The target is histidine biosynthesis bifunctional protein HisIE.

Target sequence: MDDSEIAYDERGLVPCVIQDWRSGEVLTLAYMNAQSLAATRRTGELHLWSRSRSELWRKGATSGNTQAVRAIRADCDGDSLLALVEPAGPACHTGERTCFYRGEIEPPAPHEALPALERTIAARARTAAAGSYTAQLLADPRLAGEKVREEAEEVTRAAREETDERVAEEAADVLYHLAVLLRGRGLALADAAEVLSGRRRGEGVVSEPRTDEDSLGHHD

Starting nanobody binder, numbered sequentially along its chain: EVQLVESGGGLVQPGRSLTLSCAASGFSVSYNFAGWYRQAPGKQRELVAAIVKTNIQYADSVKGRFTISRDNAKNSIYLQMNSLRPEDTALYYCAKLGPPINDDFFLVSAKYWGQGTQVTVSS

Computed backbone of the complex, before any changes:
């Protein structure tokens, strides 16, 4: 993105939506000016402009909850920005995951479910709570694998024989157990999403001509 | 195929005891979330007790009076009901539930149900 395309307001500011690079959650909205954008690009860490203090502000400078910037996008008119970040901790100064925790928070949106699930799994991994089902699965990778297979079979059976609601329930149980299995390896669902993203870009496509013994032309 | 067969219901006097049994097939009670629900006339079905591995939870109304247990070798779940009260009168169901992700068994819905066994507590 060419910074000359940014439409700063009369005070030299542009609003910036801050979104989690991996989960897609909207973390907060803040303001940037040319100085804070330049500092962000130079350091790779999110810098903002404090309207109340009239000063440059590195997100997380005091708390340690910094936000590494993976991408900055502008909207169609260039008068707002989107920063995709990897937060080191809670994004809000109040200690909350996002700044958007007031108002109509119930029911939570479906897109919030998987990130919240993965945070719960991570917390169970740290505490190893004796009564927690998740902690027990994390302690037994073979059982986690058996549960993934069991729930996957139940999805396929439900798809043949049961209601849409039952299919969705079994699919949710597959997602949960798969997330636990991945966590046992230090992975998250976003790691699988990265593989899918790579496939959309055509990674691994061979550009050389192939001989007749290759699979080309012999497929139905 | 998942099947759950309840037994042990009956008519009992207040203060007496009753043991319900649930024979499960098509899944292992050792590795799955299972429990007992009840439905009194005109009321919603409610979770009474649930168990997964070593974690057990009870409804407040039955704590100290009811005990859930399992027998892995028989693939069965039990509900020991002591000090029964007229308000315990209900149709009792054995159920297989989804995973208790938040460790709150009361937020998890049942996936499969048995036919139920009637418990009537009357003087």
């Amino acid at each position: 993105m060419d910074d000359s395309e940014i439409a700063y307001d009369e005070r030299g500011l542009v609003p910036c939506v801050i979104q989690d690079w991996r989960s897609g959650e909207v973390l907060t909205l803040a303001y940037m000016n040319a100085q804070s954008l330049a500092a962000t690009r130079r350091t790779g860490e999110l810098h903002l402009w404090s309207r109340s203090r009239s000063e440059l502000w590195r997100k997380g400078a005091t708390s340690g909850n910094t936000q590494a910037v993976r991408a900055i996008r502008a909207d169609c008119d260039g008068d707002s920005l989107l920063a995709l970040v990897e937060p080191a901790g809670p994004a809000c100064h109040t200690g909350e995951r996002t700044c958007f925790y007031r108002g109509e928070i119930e029911p939570p949106a479906p897109h919030e479910a998987l990130p919240a699930l993965e945070r719960t799994i991570a917390a169970r991994a740290r505490t190893a709570a004796a009564g927690s089902y998740t902690a027990q699965l994390l302690a037994d990778p073979r059982l986690a694998g058996e549960k993934v297979r069991e729930e996957a079979e139940e999805v396929t059976r439900a798809a043949r024989e049961e209601t849409d609601e039952r299919v969705a329930e079994e699919a949710a149980d597959v997602l949960y157990h798969l997330a636990v299995l991945l966590r046992g390896r230090g992975l998250a669902l976003a790691d699988a999403a990265e593989v899918l993203s790579g496939r959309r870009r055509g990674e691994g496509v061979v550009s050389e001509p192939r001989t007749d013994e290759d699979s080309l032309g012999h497929h139905d | 195929e998942v099947q759950l067969v309840e037994s042990g219901g009956g008519l009992v006097q207040p203060g007496r005891s009753l043991t319900l049994s649930c024979a499960a097939s098509g899944f292992s009670v050792s590795y799955n979330f299972a429990g007992w629900y009840r439905q009194a006339p005109g009321k919603q079905r409610e979770l009474v007790a649930a168990i997964v591995k070593t974690n057990i939870q009870y409804a407040d109304s039955v704590k100290g009076r009811f005990t859930i247990s399992r027998d892995n070798a028989k693939n069965s779940i039990y509900l020991q009901m002591n000090s029964l009260r007229p308000e315990d009168t209900a149709l009792y169901y054995c159920a297989k539930l989804g995973p208790p992700i938040n460790d709150d068994f009361f937020l998890v819905s049942a996936k499969y149900w048995g036919q139920g066994t009637q418990v009537t507590v009357s003087s």

All structures and binding outcomes here are computed predictions, and none has been measured.

## Variant 1: Y31T

Binder Y31, in CDR1, rests against L143 on a target helix. Should Y31T be considered a gain-of-binding edit?

Prediction: Yes, it is expected to gain binding over the starting design, and it becomes the current lead. T31 still meets L143, and its backbone now hydrogen-bonds to target K147. The smaller side chain may let the loop settle closer, although binder D103 loses its contacts with target S132 and Y133.

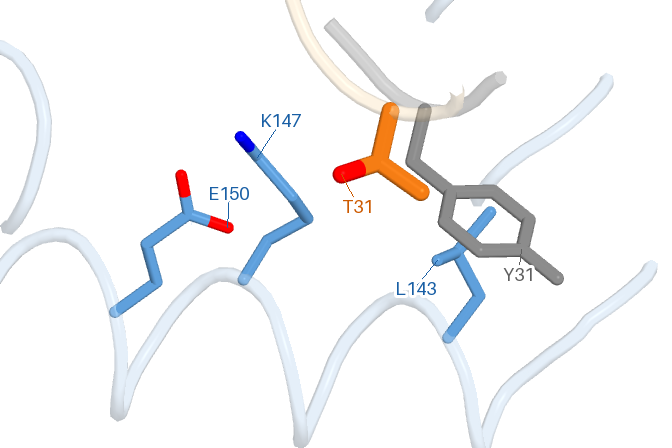
Y31T beside target L143, K147 and E150, with the old side chain gray, the new one orange and target residues blue. Dashes in these pictures mark polar contacts in a single prediction; the discussion ignores those that don't recur across predictions.

## Variant 2: P99W

In CDR3, binder P99 nestles among target Y133, D173, Y176 and H177. Is it true that P99W would leave binding unaffected?

Prediction: No, modelled binding drops sharply, and P99 stays. The variant cannot be placed reliably on the target, so its contacts are unknown. Tryptophan is probably too bulky here, and it also gives up proline's restraint on the backbone.

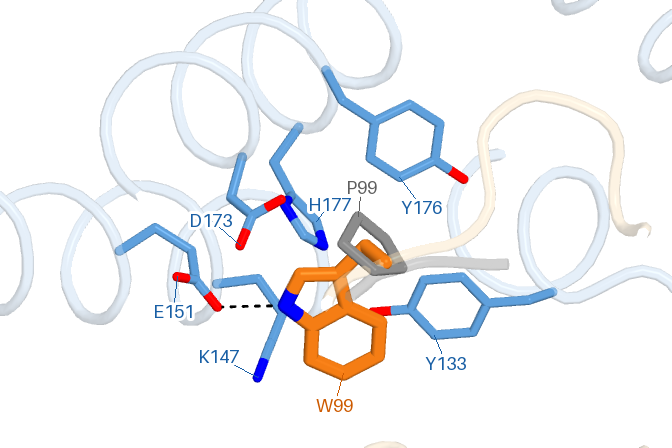
P99W with target Y133, K147, E151, D173, Y176 and H177.

## Variant 3: D103T

Binder D103, also in CDR3, forms a salt bridge with target R124. How does D103T compare with the current lead in affinity?

Prediction: Its computed affinity falls far short, so the edit is set aside. No dependable binding arrangement emerges. Threonine can hydrogen-bond but has no negative charge to pair with arginine, which suggests that the salt bridge helps anchor the loop.

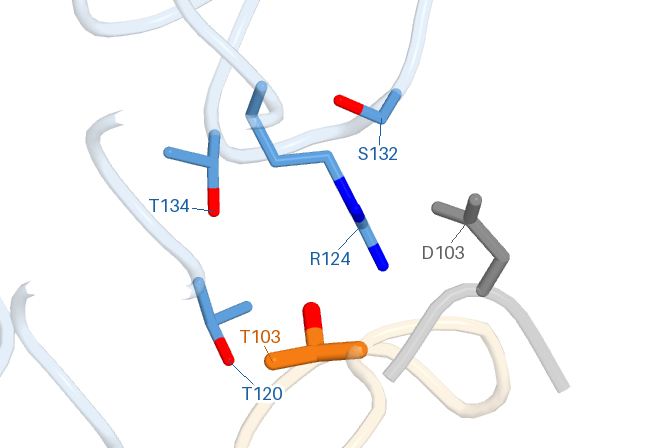
D103T overlaid on the current lead's pose, with target T120, R124, S132 and T134.

## Variant 4: T54V

In CDR2, binder T54 hydrogen-bonds to target Q136. Is T54V predicted to improve on the current lead?

Prediction: No, it is a step backward, and T54 stays. V54 only grazes Q136. Valine resembles threonine in shape but has a methyl in place of the hydroxyl, so the missing hydrogen bond is the likely cost. New contacts from binder F33 and D103 around target Y133 do not make up for it.

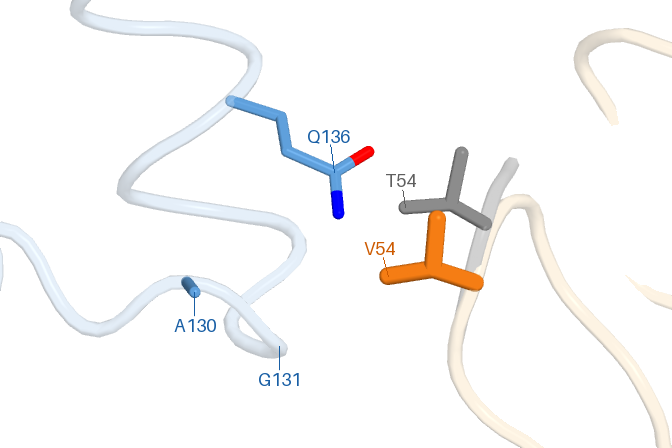
T54V with target A130, G131 and Q136.

## Variant 5: N55L

Binder N55, in CDR2, lies against G131 in a target loop and hydrogen-bonds to its backbone and to target Q136. Is N55L something you would regret ordering?

Prediction: No, it improves predicted binding and joins Y31T in the current lead. L55 gives up the hydrogen bonds but lies across target G131, S132, Y133 and Q136. Broader nonpolar contact may be worth more here than polar bonds for which water competes.

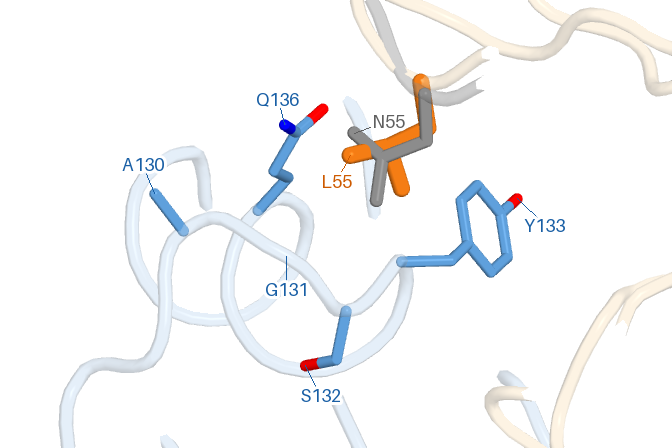
N55L with target A130, G131, S132, Y133 and Q136.

## Variant 6: K53E

Binder K53, in CDR2, runs along target Y133, Q136 and L143. Does K53E damage binding?

Prediction: It does; modelled binding suffers badly, and K53 is retained. E53 keeps only the L143 contact, while contacts also shift at binder D103 and Y112. Glutamate offers a shorter hydrocarbon stretch than lysine, and its negative charge may be unwelcome near target D140.

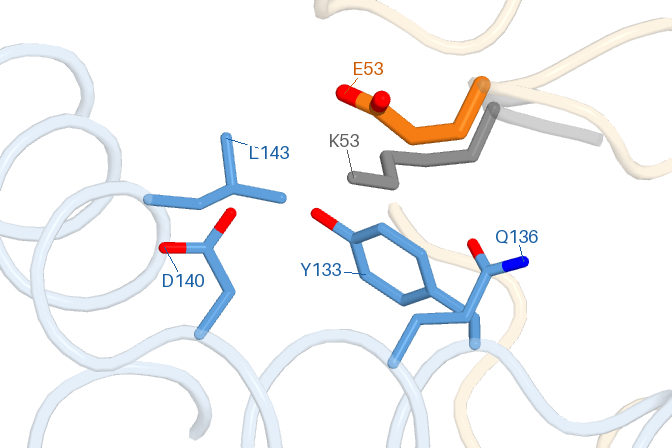
K53E with target Y133, Q136, D140 and L143.

## Variant 7: N32Q

In CDR1, binder N32 hydrogen-bonds to the target's helical residues K147 and E150. Should N32Q count as a gain-of-binding edit?

Prediction: No, a large loss of binding is expected, and the edit is dropped. The modelled complex is too uncertain to assign contacts. Glutamine carries the same amide one methylene farther out, so this site may depend on precise reach.

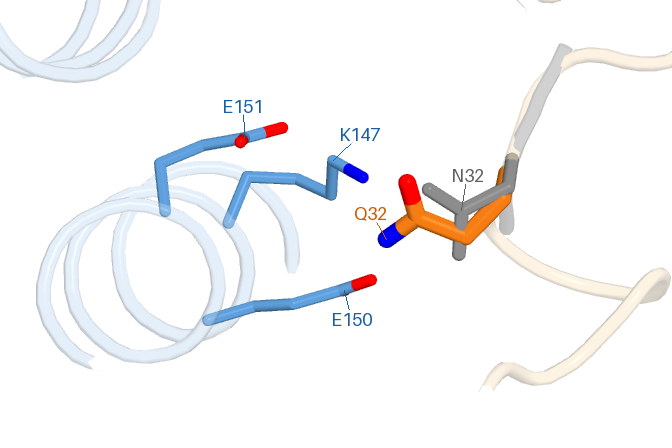
N32Q overlaid on the current lead's pose, with target K147, E150 and E151.

## Variant 8: N32Y

N32Y places an aromatic ring where the binder's asparagine bonds to target K147 and E150. Is it true that binding would be unaffected?

Prediction: No, computed binding drops steeply, so N32 stays. Y32 leans on K147 and E150 and hydrogen-bonds to E150, but the bond to K147 is gone. Binder K53 and L55 also lose some packing. As with glutamine, a longer side chain seems unable to reproduce asparagine's fit.

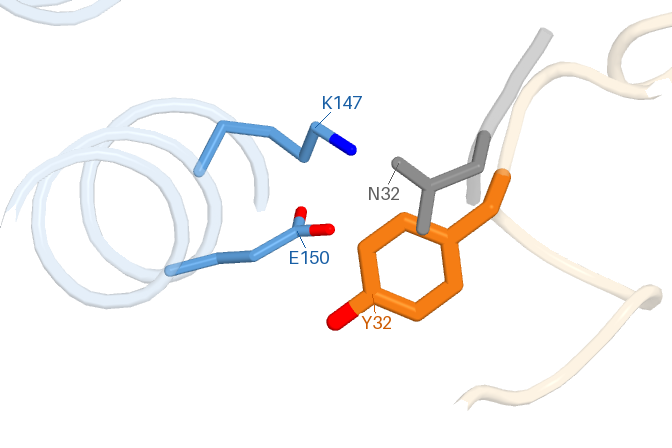
N32Y with target K147 and E150.

## Variant 9: T54N

T54N puts an amide at the CDR2 position that hydrogen-bonds to target Q136. How does this variant's affinity compare with that of the current lead?

Prediction: It is expected to match closely, and the current lead keeps T54. N54 also hydrogen-bonds to Q136. Taken with T54V, this suggests that the bond matters more than threonine's branched shape.

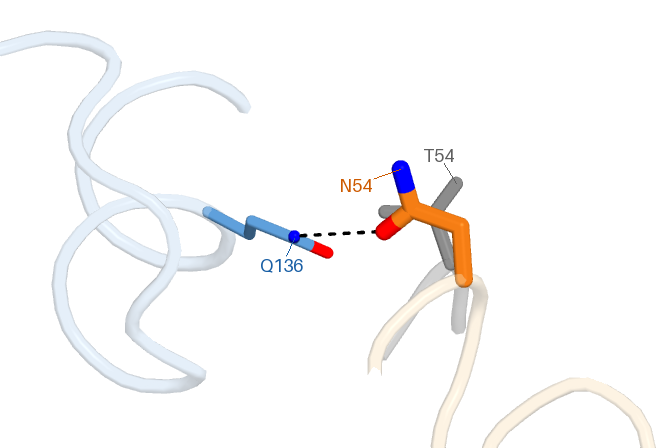
T54N with target Q136.

## Variant 10: T54Y

T54Y replaces the same binder threonine, the hydrogen-bond partner of target Q136, with a hydroxyl-bearing ring. Is it predicted to be an improvement?

Prediction: No, it is a step backward and is not kept. Y54 makes only glancing contact with Q136, and binder Y112 trades a hydrogen bond to target E154 for packing against target E162 and R166. Tyrosine probably holds its hydroxyl too far out to bond with Q136.

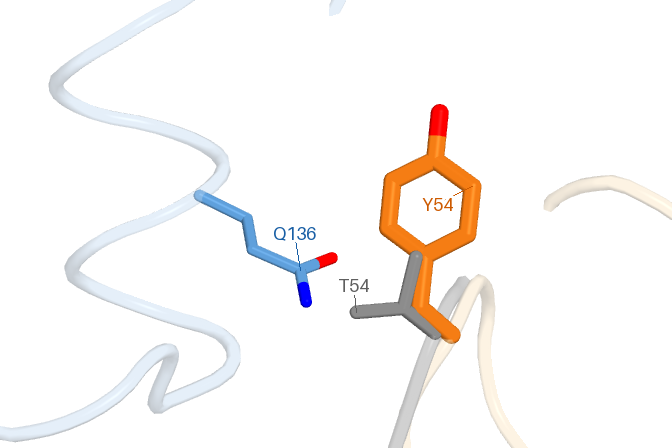
T54Y with target Q136.

## Variant 11: F33A

Binder F33, in CDR1, has no lasting contact with the target. As far as binding goes, would you regret ordering F33A?

Prediction: No, modelled binding improves, and F33A is added to the current lead. A33 makes no consistent contact either. Elsewhere, the backbone of binder T54 gains a hydrogen bond to target Q136, and binder D103 regains its hold on target S132, while binder L55 lets go of target S132, Y133 and Q136. Removing the ring may let the loops resettle, but these mixed changes do not clearly explain the gain.

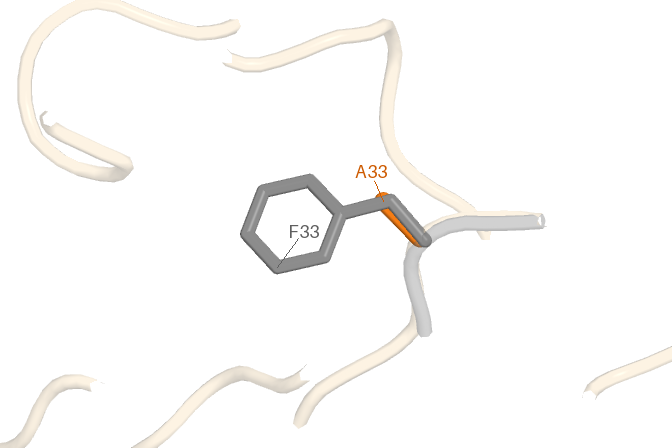
F33A, with no target residue near enough to be drawn.

## Variant 12: S109Y

In CDR3, binder S109 just brushes target E169. Does S109Y damage binding?

Prediction: It does not; predicted binding is stable, and the current lead keeps S109. Y109 rests on E169 and hydrogen-bonds to its backbone and to target D173. The added contacts bring no clear benefit, perhaps because stripping water from this acidic patch costs about as much as they return.

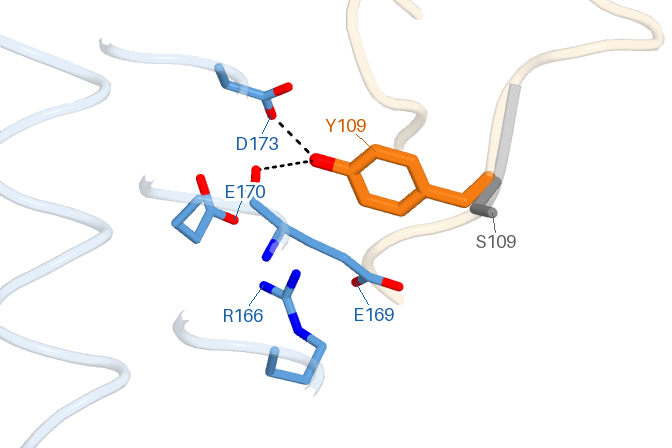
S109Y with target R166, E169, E170 and D173.

## Variant 13: V52I

Binder V52, in CDR2, sits against target Y133. Should V52I be considered a gain-of-binding edit?

Prediction: No, the computed effect on binding is neutral, and V52 stays. I52 meets the same tyrosine. Both side chains are branched and nonpolar, and the extra carbon appears to fit without reaching a new partner.

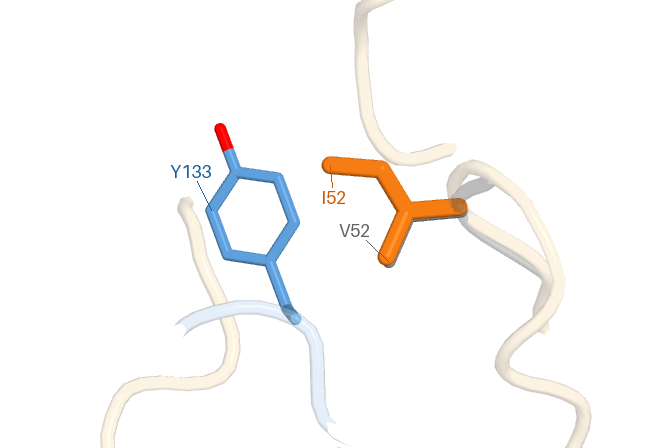
V52I with target Y133.

## Variant 14: P99G

P99G removes the binder's CDR3 ring that fits among target Y133, D173, Y176 and H177. Is it true that this would leave binding unaffected?

Prediction: No, binding is expected to fall greatly, and the edit is discarded. No trustworthy bound structure is obtained. Glycine probably leaves the site unfilled and loosens the loop. Together with P99W, this points to a need for proline's compact, rigid shape.

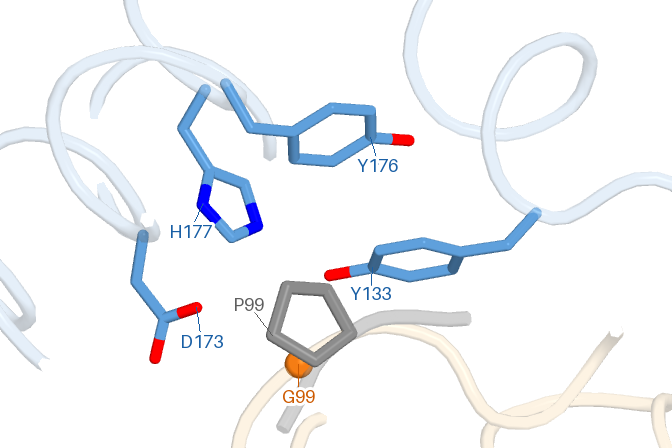
P99G with target Y133, D173, Y176 and H177.

## What the predictions favor

The best design overall carries Y31T, F33A and N55L. It is predicted to bind far better than the start, and its interface is modelled with confidence.

Final sequence: EVQLVESGGGLVQPGRSLTLSCAASGFSVSTNAAGWYRQAPGKQRELVAAIVKTLIQYADSVKGRFTISRDNAKNSIYLQMNSLRPEDTALYYCAKLGPPINDDFFLVSAKYWGQGTQVTVSS

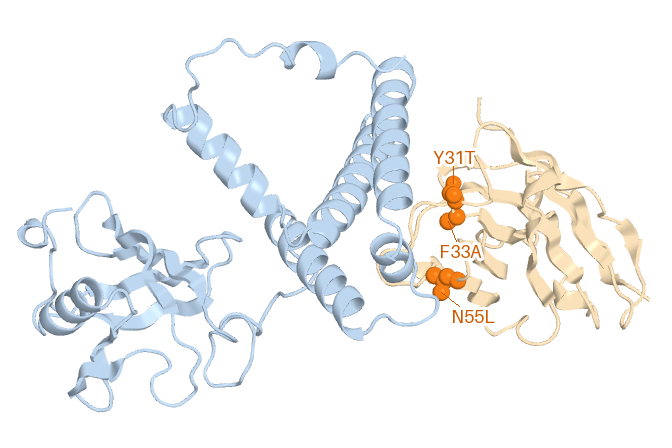
The whole final complex, with the target pale blue, the binder pale orange and the side chains changed by Y31T, F33A and N55L as orange spheres.

In CDR3, the predictions favor proline at binder position 99, against target Y133, D173, Y176 and H177, and aspartate at 103, paired with target R124. Binder P100 adds packing on target Y133, binder I101 meets target L117 and Y176, and binder K111 forms salt bridges with target E151, E170 and D173, though no variant tests these positions.

In CDR1, they favor compact side chains: threonine at 31 beside target L143, asparagine at 32 bonding to target K147 and E150, and alanine at 33, whose benefit seems indirect.

In CDR2, they favor valine or isoleucine at 52 against target Y133, lysine over glutamate at 53, a small polar partner for target Q136 at 54, and leucine over asparagine at 55 beside target G131.

The edits predicted to cost the most binding are replacing binder P99, lengthening N32, removing the charge of D103 and reversing that of K53. Losing the hydrogen bond from position 54 carries a smaller predicted cost but is also best avoided.